# Substitutions in a nanobody directed at a ferritin-like protein

The surface covered by the nanobody lay on helices of the target, a ferritin-like domain-containing protein, and mixed many acidic side chains with a few basic and aliphatic ones. All structures and outcomes described here were computed from models of the interface rather than measured.

Target sequence: MNTQKISDRMKQSPLHQLFVEEIQDIYWAEKHLLKALPKMAEAATSTELRKAFEDHLDITQIHVERLERVFASLDEKAETKTCEALKGLIREADEIIDDTEEGTMVRDCGLILAAQKVEHYEIATYGTLRTLAAIMGHKEAQELLQATLDEEHSADVELTQVAMSFVNEEAMSER

Starting nanobody sequence: DVQLVESGGGLVQPGGSLRLSCAASESNFDIYIMAWYRQGPGEQRELVAVIFPAGGTKYADSVKGRFTISRDNAKNMVYLLMSNLRPEDTAVYYCNRHKGGPWGQGTQVTVSS

Structure prediction before any mutation:
């Protein structure tokens, strides 16, 4: 484990302050995703999609814990800042559930759309934060953020694979 | 530069036990979800067990109560204790990061009388 201390000069740096604020933003996002994923899993029609959401819920808990370790590694308090982007994405996922019939593949198409938008938001965010951590020499934060970035990439690939299998189930359900 | 090396496989009789080991070269091992997978002849690779950084575990239904995954973060090791082995447990066993990268060579487990 890297235990590098953060200097007073670094803590006053505008780049470090932006980094911390954006960590607070994604921390809010991950915590709220813990609430959204069970709803999406319950709404899912296909077994494969439901399992993907349930598995990602477990993984998301680890992402929250890694962010808490990121804060600790920076000698910063673990606080949230409202993530307006993810708040909107969650609202759109809720709308898909409200606007589609239970048990349909149309609902699953909508849920995959909503979920992949979340994953790409997280990939962009973690990718940038991982790079900023590297530039500033926050090595433990860099490693923690990279681990989460890799898992978000894998989640996106999995959702694409479920989407591709979706065609076969739709065909089987038609008359 | 992540290298994962599986060991501990072998031939065992039904009802027997084996302990598989996975050595990781990576110093940041303690931040990853680790898993054991297996692949039987002509089958797809399947998840067997998962262990979270803090020690929480999950198991495939087919192995619950018989297999125990554990980890030693200080030594960068993951273990799979397999008990009450059955012929259907015959497979090449792999460790990896859960939803992780390239596969190693694995370790063969053969359950046969």
């Amino acid at each position: 484990m890297n235990t590098q201390k953060i200097s007073d000069r670094m803590k006053q740096s505008p780049l470090h302050q932006l980094f911390v604020e954006e960590i607070q933003d994604i921390y809010w996002a991950e915590k709220h995703l813990l609430k959204a994923l069970p709803k999406m899993a319950e709404a899912a029609t296909s077994t494969e999609l439901r399992k993907a959401f349930e598995d990602h819920l477990d993984i998301t808990q680890i992402h929250v814990e890694r962010l808490e370790r990121v804060f600790a590694s920076l000698d910063e308090k673990a606080e949230t800042k409202t993530c307006e982007a993810l708040k909107g994405l969650i609202r759109e996922a809720d709308e898909i559930i409200d606007d589609t019939e239970e048990g349909t593949m149309v609902r699953d198409c909508g849920l995959i759309l909503a979920a992949q938008k979340v994953e790409h938001y997280e990939i962009a965010t973690y990718g940038t934060l991982r790079t900023l951590a590297a530039i500033m020499g926050h090595k433990e934060a860099q490693e923690l953020l990279q681990a989460t970035l890799d898992e978000e990439h894998s989640a996106d690939v999995e959702l694409t694979q479920v989407a591709m299998s979706f065609v076969n189930e739709e065909a089987m359900s038609e008359r | 530069d992540v290298q994962l090396v599986e060991s501990g496989g072998g031939l065992v009789q039904p009802g027997g036990s084996l302990r598989l080991s996975c050595a990781a070269s990576e110093s940041n091992f303690d931040i990853y979800i680790m898993a054991w997978y297996r692949q039987g002849p002509g089958e797809q690779r399947e998840l067997v067990a998962v262990i979270f950084p803090a020690g929480g575990t999950k198991y495939a239904d087919s192995v619950k109560g018989r297999f125990t995954i554990s980890r030693d973060n200080a030594k960068n090791m993951v273990y799979l204790l397999m008990s009450n082995l059955r012929p259907e447990d015959t497979a090449v066993y792999y460790c990896n990061r859960h939803k992780g990268g390239p596969w190693g060579q694995g370790t063969q487990v053969t359950v046969s009388s």

Residues were numbered sequentially along each chain, not by an antibody scheme. Each step altered the binding loops (CDRs) of the baseline, the best design up to that point.

Step 1. K58H replaced a CDR2 lysine whose contacts were unknown, because the starting design could not be placed reliably on the target. In this variant, predicted recognition of the target was poorer. Its placement was also uncertain, so no contact explained the decline, and lysine stayed.

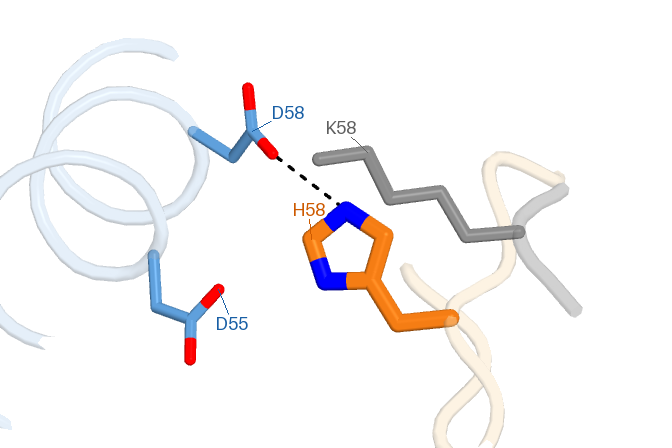
K58H beside target D55 and D58, with the old side chain gray, the new one orange and target residues blue. Each close-up shows one of several predicted models, with close polar atoms joined by dashes; the discussion ignores those that don't recur across predictions.

Step 2. G56S gave a small polar side chain to a CDR2 glycine, likewise without known partners. The modelled bond with the target was about as strong as in the baseline. The binding geometry remained unresolved, and serine was not adopted.

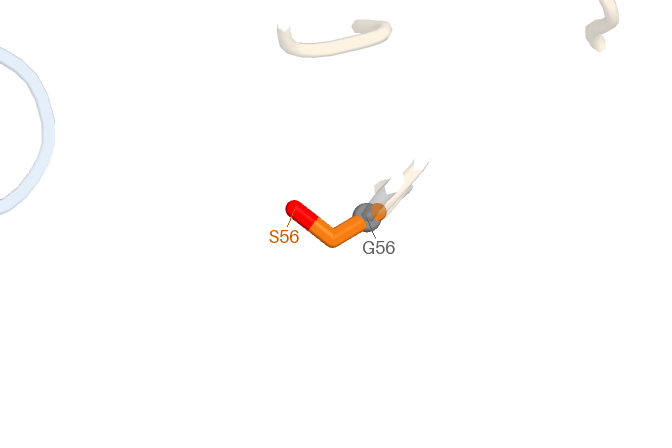
G56S, with no target residue near enough to be drawn.

Step 3. G56M put a long, flexible, nonpolar side chain at the same position. Predicted affinity increased greatly, and this variant became the baseline. The nanobody now took a defined position, with M56 just grazing target D58. So slight a contact hardly explained the gain; methionine may also have favored a suitable loop conformation.

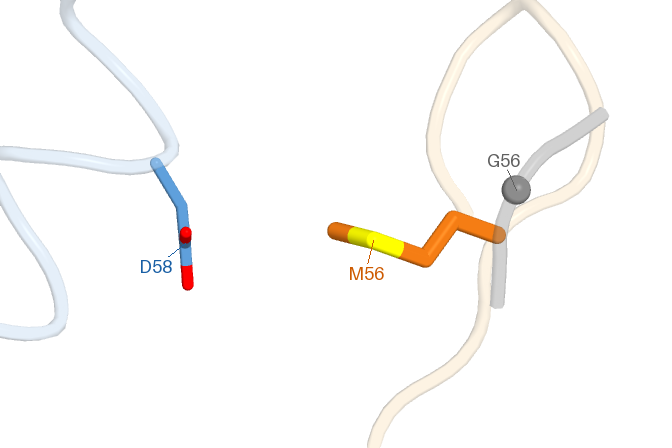
G56M beside target D58.

Step 4. I31R in CDR1 was paired with K99Y in CDR3. I31 had made a backbone hydrogen bond to target R66 and rested against L144. K99 had packed against target I59 and S154, with a backbone hydrogen bond to S154 and a salt bridge to E158. Given both substitutions, the model expected greatly diminished binding, and neither was kept. Reliable placement was lost. Repulsion between R31 and target R66 was plausible, but could not be separated from the tyrosine's effect.

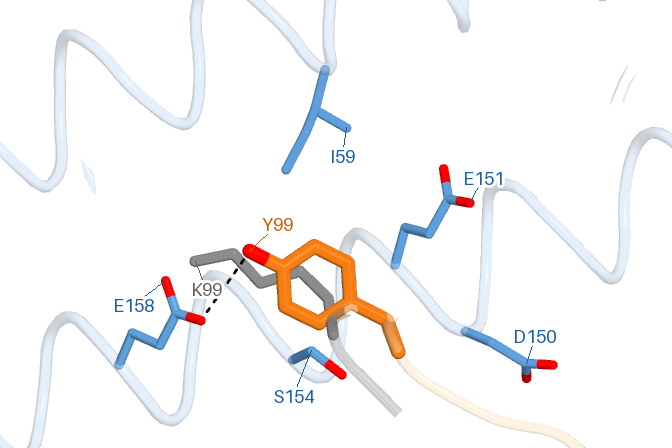
K99Y among target I59, D150, E151, S154 and E158.

Step 5. I33D replaced a CDR1 isoleucine that lay against target I59 and I62. Following this substitution, the modelled complex showed severely impaired binding, so I33 stayed. No dependable arrangement emerged, probably because a carboxylate is costly to bury against hydrophobic side chains.

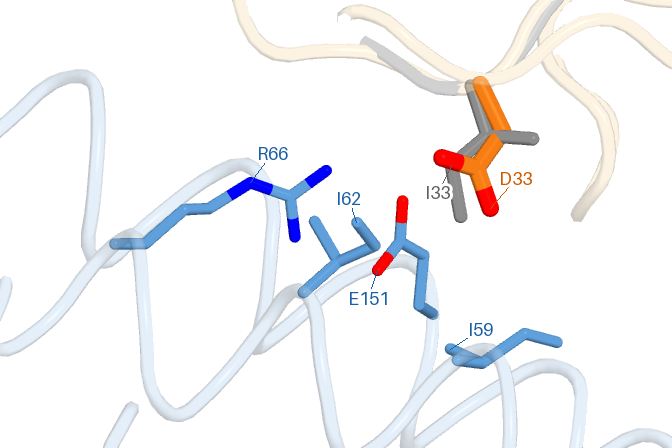
I33D laid onto the earlier design's pose, with target I59, I62, R66 and E151.

Step 6. N28D changed a CDR1 asparagine that brushed target E143, while K99R changed the lysine contacting target I59, S154 and E158. Predicted recognition was far poorer, and the pair was discarded. The variant had no settled orientation. D28 may have been repelled by target E143, or arginine's broad tip may have fitted badly; neither effect was isolated.

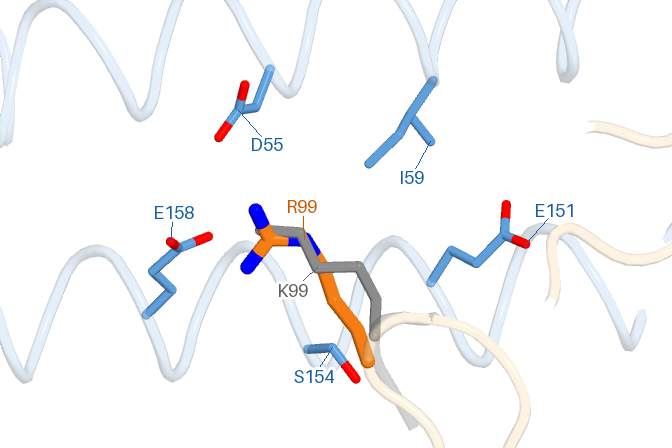
K99R laid onto the earlier design's pose, with target D55, I59, E151, S154 and E158.

Step 7. R97E reversed the charge of a CDR3 residue that formed a salt bridge with target D150. The computed bond with the target was much weaker than in the baseline, which was retained. The complex became ill defined, presumably because one carboxylate now faced another on an already acidic surface.

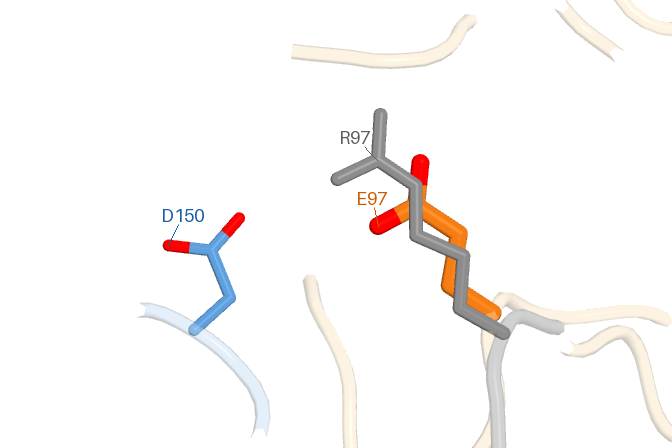
R97E beside target D150.

Step 8. D30T neutralized a CDR1 aspartate that formed a salt bridge with target R69. Predicted affinity decreased, and aspartate stayed. T30 made only glancing contact with the arginine, suggesting that a hydroxyl could not replace the charge pairing.

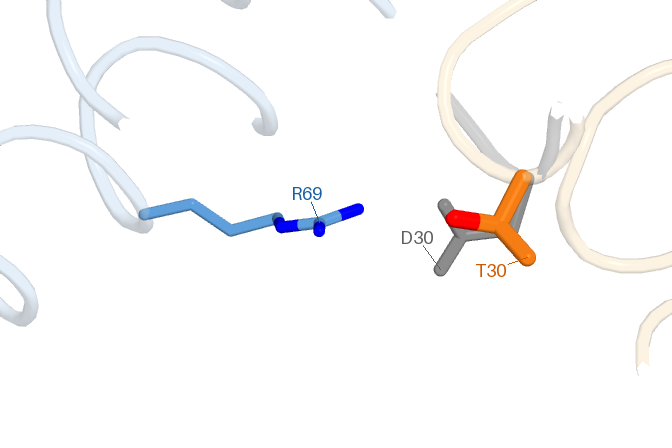
D30T beside target R69.

Step 9. K99V put a short, branched side chain in place of the lysine that touched target I59 and S154 and paired with E158. Given this substitution, the model expected improved binding, and it entered the baseline. V99 sat against target D150, E151 and S154, without the former salt bridge or backbone hydrogen bond. Elsewhere, binder F52 gained packing against target I59, while binder I33 lost it against I62. A compact residue apparently allowed a fit worth more than the lost polar contacts.

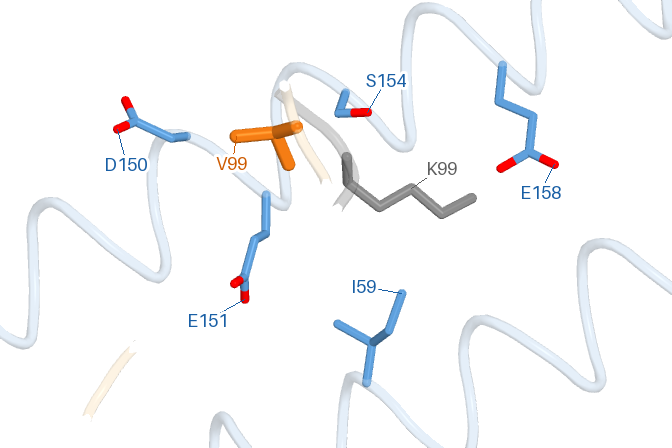
K99V among target I59, D150, E151, S154 and E158.

Step 10. I31W enlarged the CDR1 residue that now lay against target E143 and L144 and kept its backbone hydrogen bond to R66. Following this substitution, the complex showed sharply impaired predicted binding, and I31 stayed. The nanobody could no longer be positioned reliably, probably because the indole was too bulky for the space between these target residues.

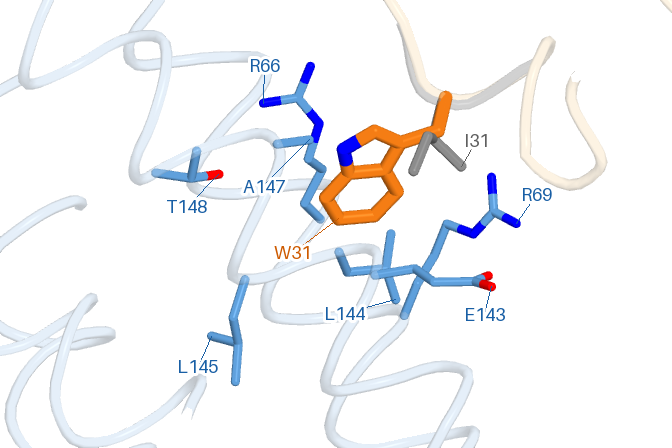
I31W laid onto the earlier design's pose, with target residues including R66, R69, E143 and L144.

Step 11. N28Y and H98Y introduced tyrosines into CDR1 and CDR3. N28 had by then packed against and hydrogen bonded to target E143, whereas H98 only skimmed target I59. Predicted recognition was better, and both substitutions were carried forward. Y28 lay against target E140 and E143, and Y98 against I59, although binder R97 lost its salt bridge to target D150. Broader packing probably outweighed that loss, but neither tyrosine could be credited alone.

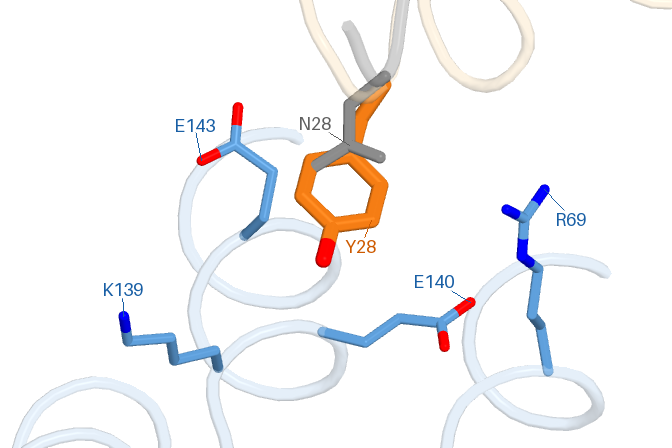
N28Y among target R69, K139, E140 and E143.

Step 12. Y98F removed the hydroxyl from the CDR3 ring resting on target I59. The modelled bond with the target was about as strong as in the baseline, which kept tyrosine. F98 touched that isoleucine only lightly, yet the similar outcome suggested that the hydroxyl contributed little.

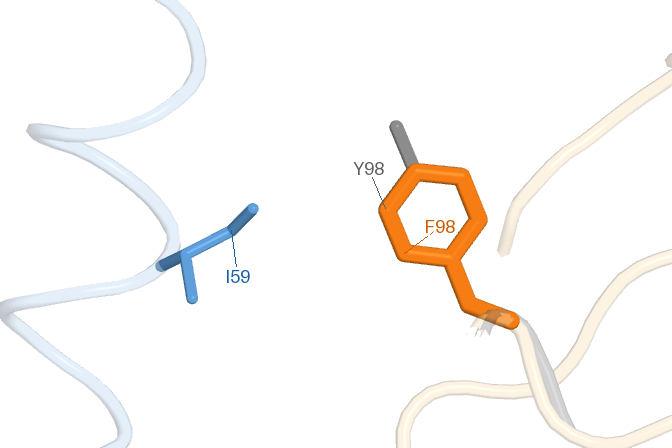
Y98F beside target I59.

Step 13. D30S put serine in place of the CDR1 aspartate paired with target R69. Predicted affinity decreased, leaving the baseline unchanged. S30 scarcely reached the arginine, and binder Y32 lost its hydrogen bond to target E143, though binder R97 regained its bridge to D150. As with threonine, the missing negative charge was the likely cause.

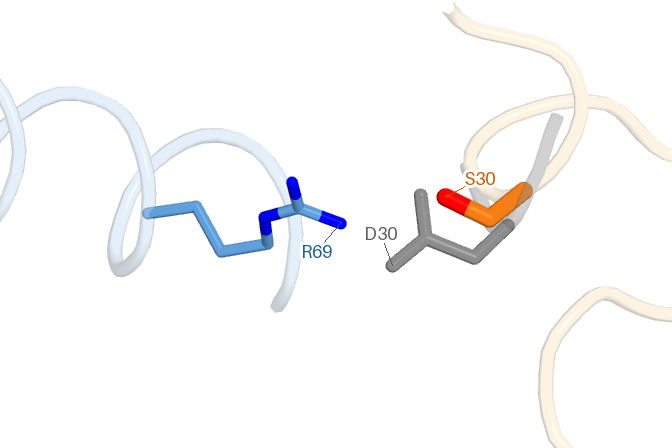
D30S beside target R69.

Step 14. K58A shortened the CDR2 lysine that formed salt bridges with target D55 and D58 and packed against the latter, while Y98M replaced the ring on target I59. Given this pair, the model expected greatly diminished binding, and it was dropped. No trustworthy geometry remained. Loss of charge pairing, of aromatic packing or of both may have been responsible.

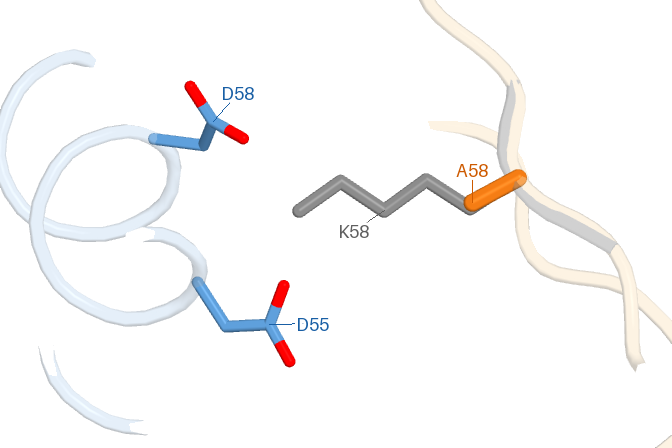
K58A laid onto the earlier design's pose, with target D55 and D58.

Step 15. E26Q neutralized a CDR1 glutamate near the like charge of target E143, and K58L replaced the lysine bridging target D55 and D58. Following these substitutions, the modelled complex showed severely impaired binding, and neither was kept. Neither new residue held a consistent contact with the target. Losing the lysine's salt bridges probably outweighed any relief of repulsion, although the substitutions were not tested separately.

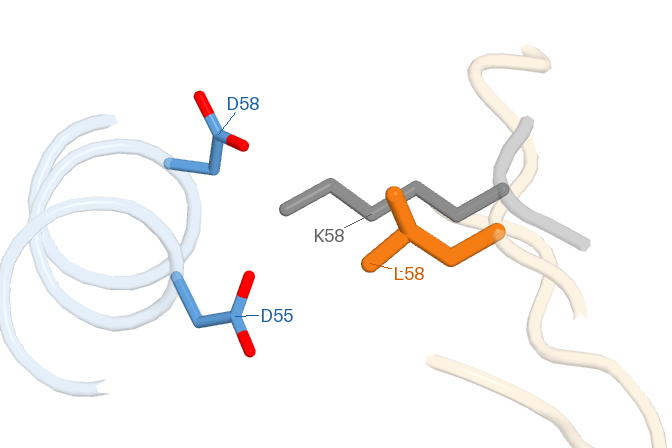
K58L beside target D55 and D58.

The best design overall came from step 11 and carried N28Y, G56M, H98Y and K99V. Its interface was confidently modelled, and its predicted binding was far better than that of the start.

Final nanobody sequence: DVQLVESGGGLVQPGGSLRLSCAASESYFDIYIMAWYRQGPGEQRELVAVIFPAGMTKYADSVKGRFTISRDNAKNMVYLLMSNLRPEDTAVYYCNRYVGGPWGQGTQVTVSS

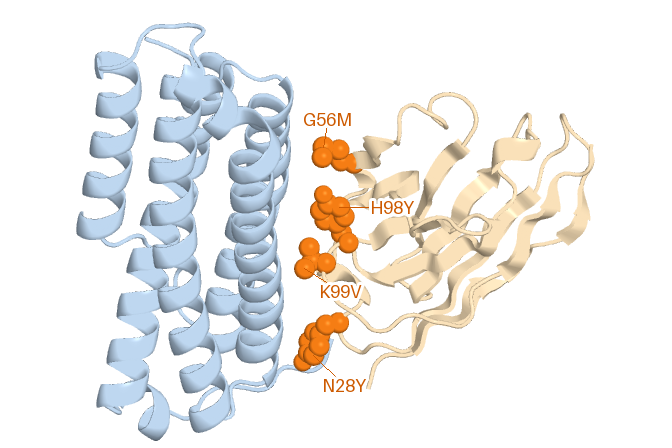
The whole final complex, with the target pale blue, the binder pale orange and side chains that differ from the start as orange spheres.

The predictions favored a binder that covered target I59 and I62 with nonpolar or aromatic residues, here I33, F52, P53 and Y98, with phenylalanine about as good at 98. Complementary charges flanked this patch: binder D30 against target R69, and binder K58 against target D55 and D58. Along the target stretch from E140 to S154, the preferred binder offered aromatic Y28 and Y32, a moderately sized aliphatic I31 and a compact V99. Methionine at binder position 56 gave the largest predicted gain, which serine did not reproduce.

The predictions disfavored an acid at binder position 33 or 97, tryptophan at 31, a small neutral residue at 30, and every variant that gave up the lysine at 58.